A surface made mostly of loops poses a mixed chemical problem: exposed backbone groups need hydrogen-bond partners, while the leucines and prolines beside them offer nonpolar surface to cover. The target here, a thioredoxin family protein from Actinomycetes, presented such a site to a helical minibinder of 78 residues.

Target sequence: MKVELLVVVDCPNEAPATALLRRALDELDLGRVEISTQVITDPAEAARINFLGSPSFFVNGLDLFGDPGRLPGISCRVYPTSFGAAGLPSLADLKSALQ

Starting binder sequence: SEAERDERQFQRMLRLFKMWLEYIAKNGVTERSYRQIKKVYNFQKELARKNPELKEKYPEYAEFKDKLKELKKELEAQ

Computed backbone of the complex, before any changes:
């Protein structure tokens, strides 16, 4: 199980995303899983890997919140939550996607 | 348990594979969409290798390899 956090340069949500992802993994008894952080700078690479904006959460090369209808790009990502649009998914949604 | 997590992820990947098929049916296959649906299948294949009963429990999975082959042919014909 390879867990990756994909971000743009200087993403303000990188540290909060890392903490959220670490917490989700720990609560699922996946405490030994390491998080690899990748900085995506090239639009061609974003298209190739289907990077839908920063931050994105990949498991084994696949976006946990993948959506065929969204276009890849070097951009900020917005996640729907019960409290409205946010820069991160809820902890519950992240755990649901990882379990 | 790990087996239960693998089954939930397999079910998630089954749904995602079908979502990509629907997207491709509406928009045509591209190198991007083929790459993504193939990644989904490869993840399912790894889960099925670890837990062979998943193939029997979810028989629709057996059709996906042939669907990928057809999409590859369509892509190459463009």
């Amino acid at each position: 199980m390879k867990v990756e956090l994909l971000v743009v340069v200087d993403c303000p949500n990188e540290a909060p995303a890392t903490a959220l992802l670490r917490r989700a993994l720990d609560e699922l008894d996946l405490g030994r899983v390491e998080i690899s952080t990748q900085v995506i700078t090239d639009p061609a690479e974003a298209a190739r890997i289907n990077f839908l904006g920063s931050p994105s959460f990949f498991v084994n090369g696949l976006d946990l919140f993948g959506d065929p209808g969204r276009l890849p790009g070097i951009s900020c990502r917005v996640y729907p939550t019960s409290f409205g649009a946010a820069g991160l998914p809820s902890l519950a949604d992240l755990k649901s996607a990882l379990q | 348990s790990e087996a239960e997590r693998d089954e939930r992820q397999f079910q998630r990947m089954l749904r995602l594979f079908k979502m990509w098929l629907e997207y491709i049916a509406k928009n045509g296959v591209t190198e991007r969409s083929y790459r993504q649906i193939k990644k989904v299948y490869n993840f399912q294949k790894e889960l099925a290798r670890k837990n062979p009963e998943l193939k029997e429990k979810y028989p629709e999975y057996a059709e996906f390899k042939d669907k990928l082959k057809e999409l590859k042919k369509e892509l190459e014909a463009q």

All structures and effects on binding came from computational prediction, and none was measured. Each mutant was compared with the parent sequence, the best design up to that point. Replacements were always in the binder.

## Mutant 1: R5→F + K39→R

In helix 1, R5 hydrogen-bonded to the backbone of target L28 and lay against target L30 and Q99; in helix 2, K39 rested on target L62. The mutant was predicted to bind far more weakly. F5 touched target M1 instead, and R39 bonded to the target G61 backbone. Binder Q9 and R35 also lost contacts, and neither replacement could be blamed individually.

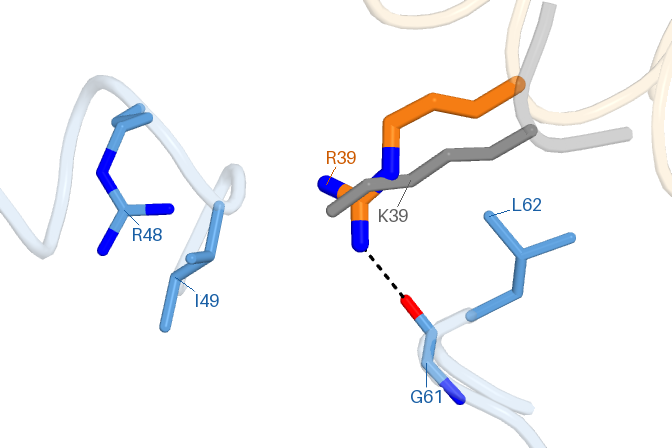
K39→R near target G61 and L62, with the old side chain gray, the new one orange and target residues blue. The close-ups each come from a single predicted structure, whose polar contacts are dashed; the text goes by what most predictions agree on, which may be fewer bonds.

## Mutant 2: Q9→E

Q9, in helix 1, hydrogen-bonded to the backbone of target A97, L98 and Q99. Glutamate made a poorer predicted binder. It only grazed target V59 and N60, probably because a carboxylate cannot donate hydrogen bonds to backbone carbonyls as an amide can.

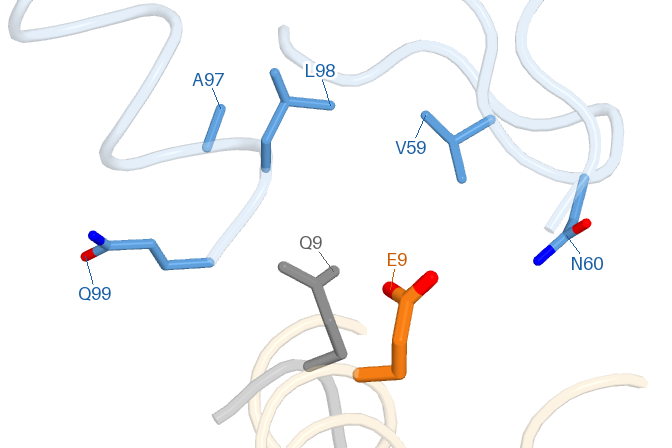
Q9→E with target V59, N60 and A97 to Q99.

## Mutant 3: Q9→D + Y23→F + Q44→M

Q9 held the target's C-terminal backbone, Y23 in helix 1 covered target P68 and G69, and Q44 in helix 2 had no lasting contact. This combination underperformed badly in silico, and no reliable complex emerged. Losing the Q9 amide may have contributed, but there were no contacts to interpret.

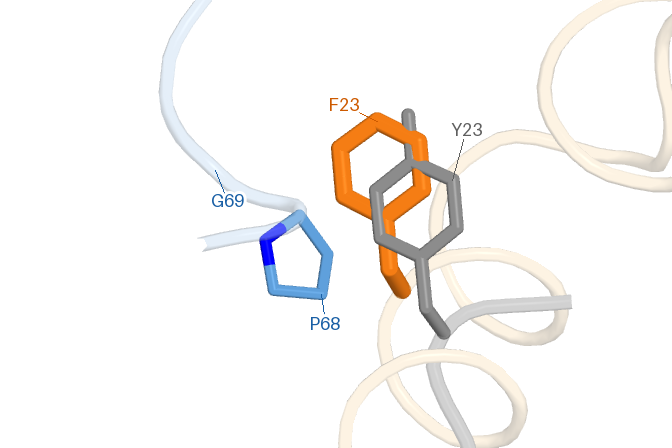
Y23→F with target P68 and G69.

## Mutant 4: Q9→Y + Y23→I

The same backbone-binding glutamine was replaced, along with the tyrosine over target P68 and G69. Predicted binding was worse. Y9 leaned on target V59 and L98 and bonded only to the L98 backbone, while I23 reached P68 but not G69. These losses may have outweighed new contacts made by binder R12, L16 and Q36.

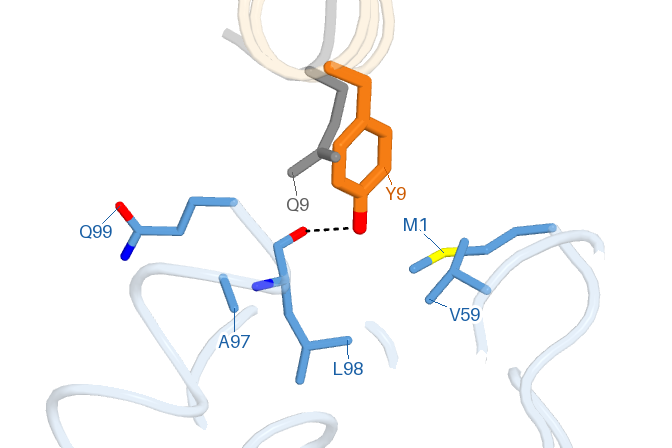
Q9→Y with target V59 and A97 to Q99.

## Mutant 5: Q9→E + L16→I + Q36→M

Alongside Q9 and its backbone bonds, L16 in helix 1 brushed target G66, and Q36 in helix 2 sat against target N50. The mutant was a better predicted binder and became the parent sequence.

E9 now hydrogen-bonded to target N60, I16 skimmed target L62, and M36 stayed on N50. Binder R12 and R32 gained bonds to the backbone of target V59 and P68, respectively, and M13 settled on L62, although R35 let go of target R48. Since Q9→E alone had been unfavorable, its companions perhaps shifted the helices into a position that suited glutamate.

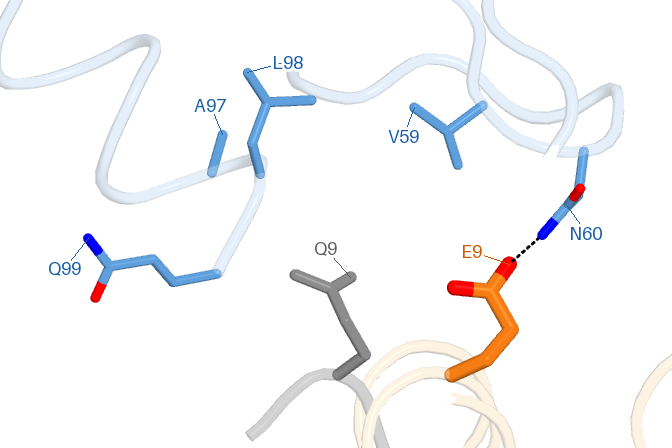
Q9→E with target V59, N60 and A97 to Q99.

## Mutant 6: Y23→F

This replacement removed the hydroxyl from the ring lying over target P68 and G69. Predicted binding was essentially unchanged, and the parent sequence stayed. F23 covered the same residues, suggesting that the ring did the work.

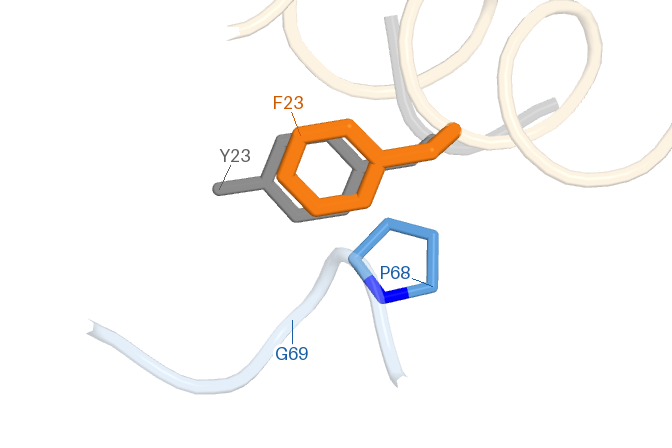
Y23→F beside target P68 and G69.

## Mutant 7: R5→I + T30→S

In the parent sequence, R5 lay near another positive charge, the target's R32, while the binder's loop residue T30 made no regular contact. The pair outperformed it in silico and was carried forward.

I5 lightly touched target L30, S30 stayed off the target, and binder R35 regained its bond to the target R48 backbone. Relief of charge repulsion was a plausible reason, though the serine's share was unknown. Mutant 1 had also removed this charge, but in a different background and together with K39→R.

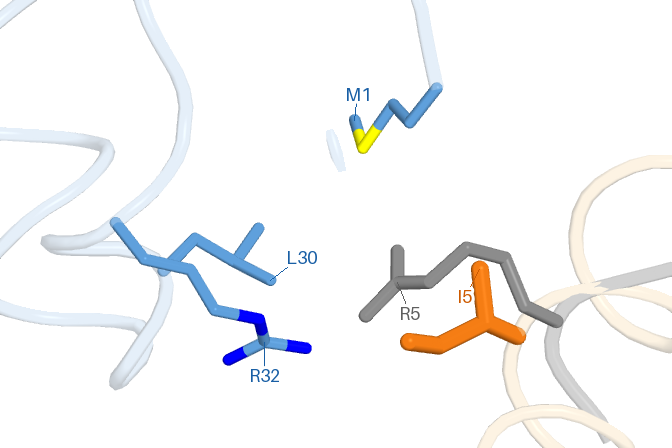
R5→I with target M1, L30 and R32.

## Mutant 8: R8→F

R8, in helix 1, rested against Q99, the target's last residue. With phenylalanine, the design was predicted to bind much worse. F8 touched both target L98 and Q99, so lost packing did not explain the result. A flexible, positive side chain may simply have suited the exposed chain end better.

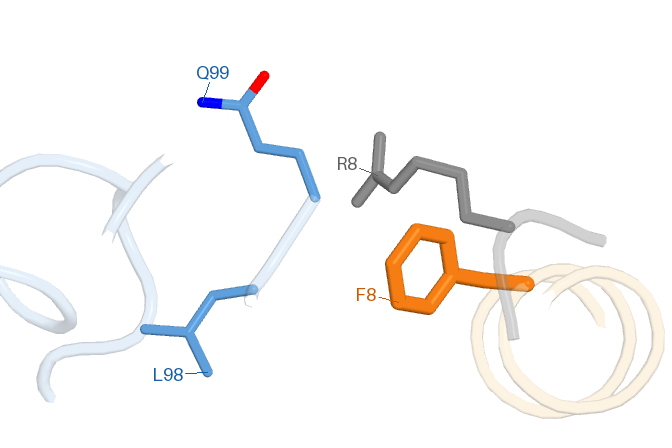
R8→F with target L98 and Q99.

## Mutant 9: Y23→F

The tyrosine on target P68 and G69 was replaced again, now in the updated parent sequence. The mutant was predicted to bind about as well and was not adopted. F23 kept both contacts, so the hydroxyl again looked dispensable.

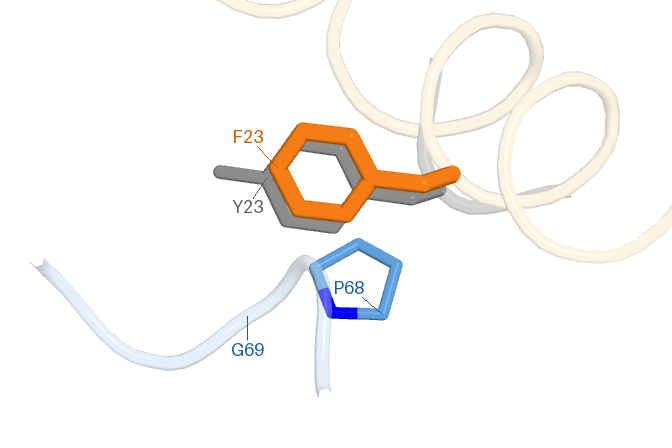
Y23→F against target P68 and G69.

## Mutant 10: W20→F

W20, in helix 1, pressed against target P68. The smaller ring gave a far poorer predicted binder. F20 still reached P68, but binder M19 lost that proline, E9 lost target N60, and R32 lost target P72. Despite new contacts from binder I5 and R15, the indole's bulk seemed necessary to seat the surrounding interface.

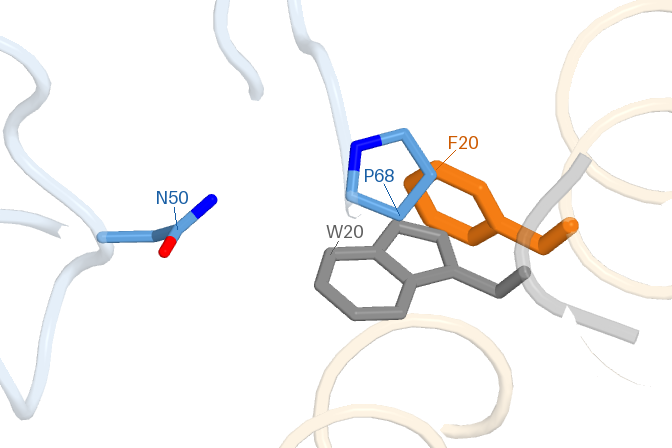
W20→F with target N50 and P68.

## Mutant 11: W20→F + M36→L + F43→M

W20 touched target P68, while in helix 2, M36 met target N50 and F43 covered target N60 and L62. The mutant was predicted to bind much more weakly. All the new side chains kept those partners, and L36 added P68, yet binder R12, M13 and M19 lost contacts. W20→F had been damaging alone and could have accounted for the result.

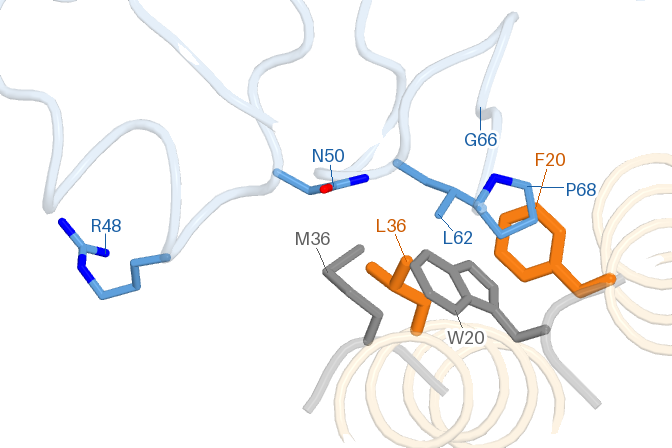
M36→L + W20→F with target N50, L62 and P68.

## Mutant 12: R35→Q + V40→R

In helix 2, R35 bonded to the backbone of target A47 and R48 and lay along R48, while V40 touched target L62. The mutant underperformed severely in silico, with no dependable binding position. Glutamine may have been too short to reach that backbone, or arginine too large and charged for the leucine patch.

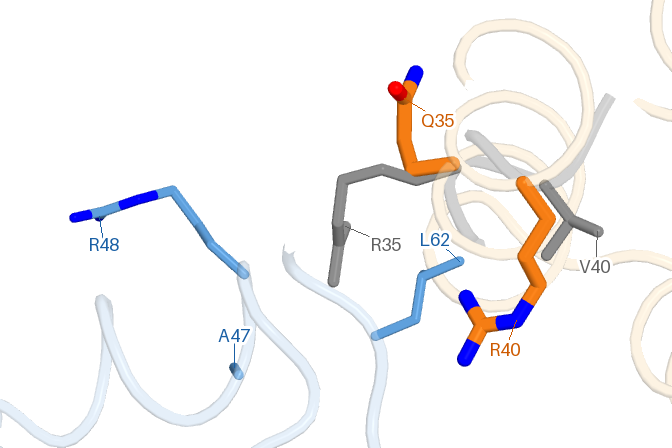
V40→R + R35→Q with target A47, R48 and L62.

## Mutant 13: F43→N

F43 lay across target N60 and L62. Asparagine was predicted to bind more tightly, and this mutant became the parent sequence. N43 gave up that packing and hydrogen-bonded to the N60 backbone. A small amide apparently suited this loop better, satisfying a polar group that a phenyl ring could only cover.

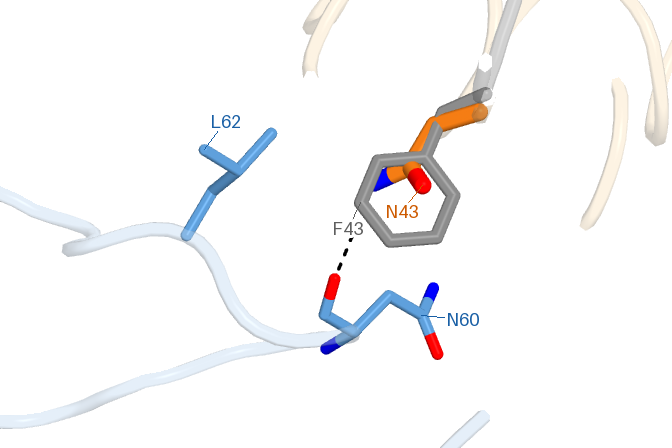
F43→N with target N60 and L62.

## Mutant 14: E9→Q

E9 hydrogen-bonded to target N60, and this replacement restored the starting residue. The result was a poorer predicted binder. Q9 only skirted target M1, V59, N60 and L98, without recovering its original bonds, and binder R12 stopped packing against V59. The preference at position 9 had reversed since mutant 2, presumably because its surroundings had changed.

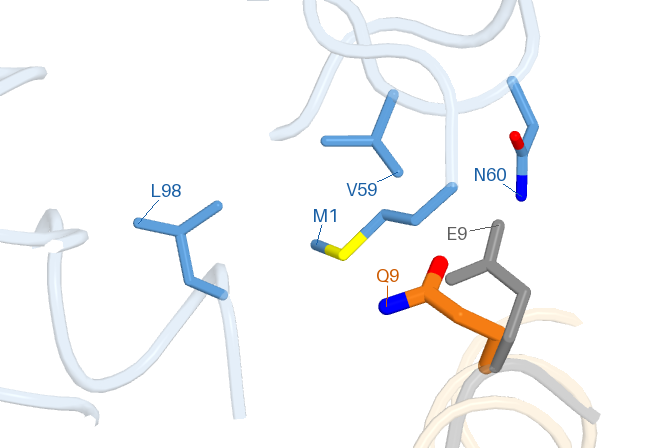
E9→Q with target M1, V59, N60 and L98.

## Mutant 15: E9→K + R35→K

E9 engaged target N60, and R35 held the backbone of target A47 and R48. The double lysine mutant was predicted to bind far worse, and its placement was uncertain. Lysine cannot accept hydrogen bonds as glutamate does, and it lacks arginine's broad array of donors; either difference could have mattered.

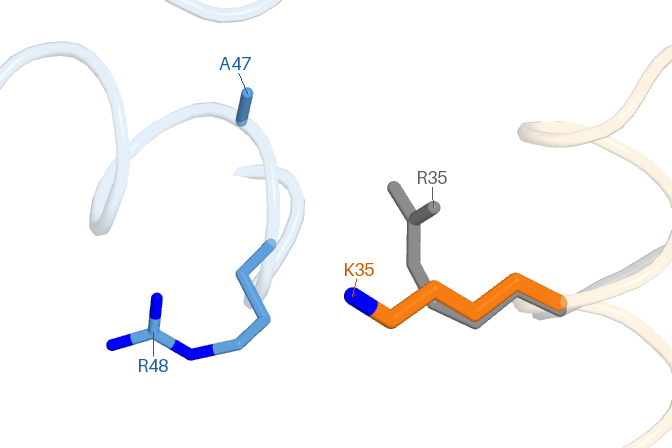
R35→K, laid onto the earlier design's pose, with target A47 and R48.

## Mutant 16: E9→K + R32→E + N43→L

E9 and N43 both bonded to target N60. The binder's R32, in helix 2, bonded to target N50 and the backbone of P68 and R70, and touched P72. This mutant was a much poorer predicted binder, with no trustworthy complex. The new side chains were probably unable to reproduce those bonds, though their separate effects remained unknown.

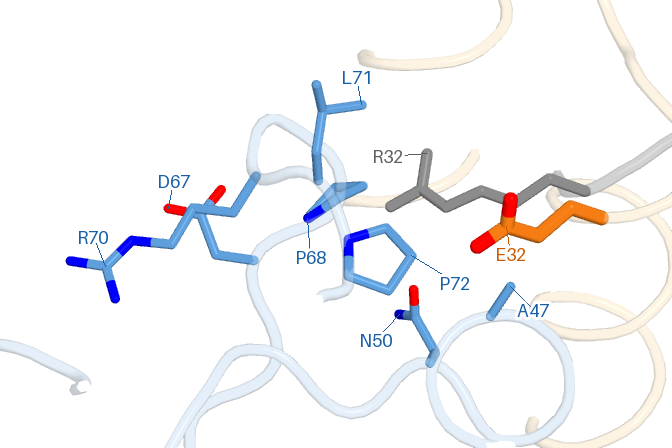
R32→E with target N50, P68, R70 and P72.

## Mutant 17: R12→Q

R12, in helix 1, bonded to the target V59 backbone and lay against target V59 and L64. Glutamine underperformed in silico. Q12 kept L64 but turned to target L98 for packing and a backbone bond. Binder R8 and E9 found new partners, while R32 lost target P72, suggesting that arginine's reach to V59 had helped to position the binder.

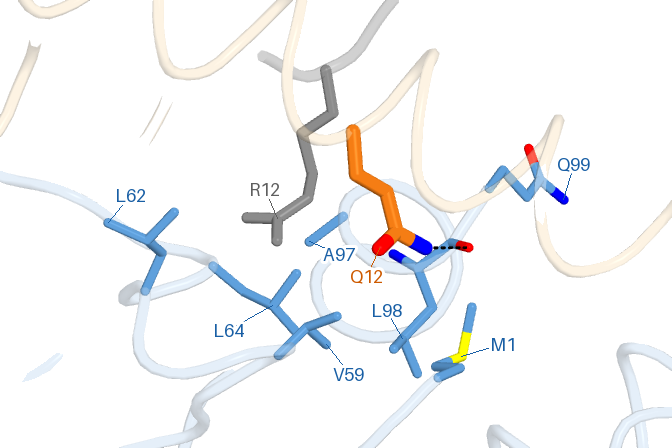
R12→Q with target V59, L64 and L98.

## What the predictions favored

The best design was mutant 13, carrying R5→I + Q9→E + L16→I + T30→S + Q36→M + F43→N. It was predicted to bind far better than the starting sequence, with a confidently modelled interface.

Final binder sequence: SEAEIDEREFQRMLRIFKMWLEYIAKNGVSERSYRMIKKVYNNQKELARKNPELKEKYPEYAEFKDKLKELKKELEAQ

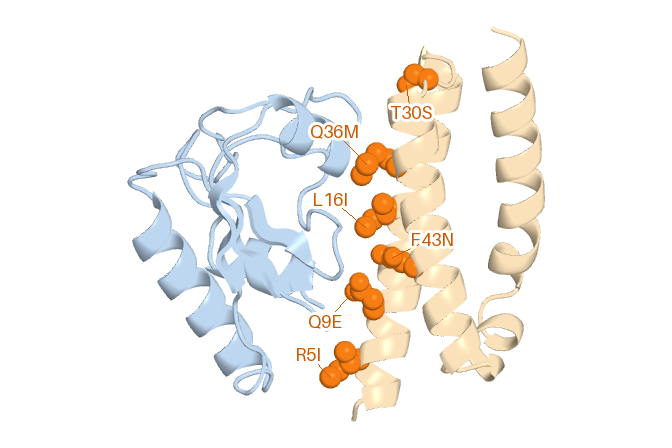
The final complex, with the target pale blue, the binder pale orange and side chains that differ from the start as orange spheres.

The predictions favored long hydrogen-bond donors aimed at the target's backbone: binder R12 at V59, R32 at P68 and R70, R35 at A47 and R48, and K39 at G61. Of these, only R12 was tested alone. Target N60 was best served by polar partners, namely asparagine at binder position 43 and, once mutant 5's other replacements were present, glutamate at position 9.

Nonpolar side chains carried the rest. Binder M19, W20 and Y23 gathered on target P68, with tryptophan preferred at position 20 and tyrosine or phenylalanine serving equally at 23. Binder M13 and V40 covered target L62, and M36 met target N50.

The predictions argued against shrinking W20 or R12 and against phenylalanine at position 8 or 43. More tentatively, they disfavored a positive charge at position 5 near the target's R32, and combinations that removed the binder's R32 or R35.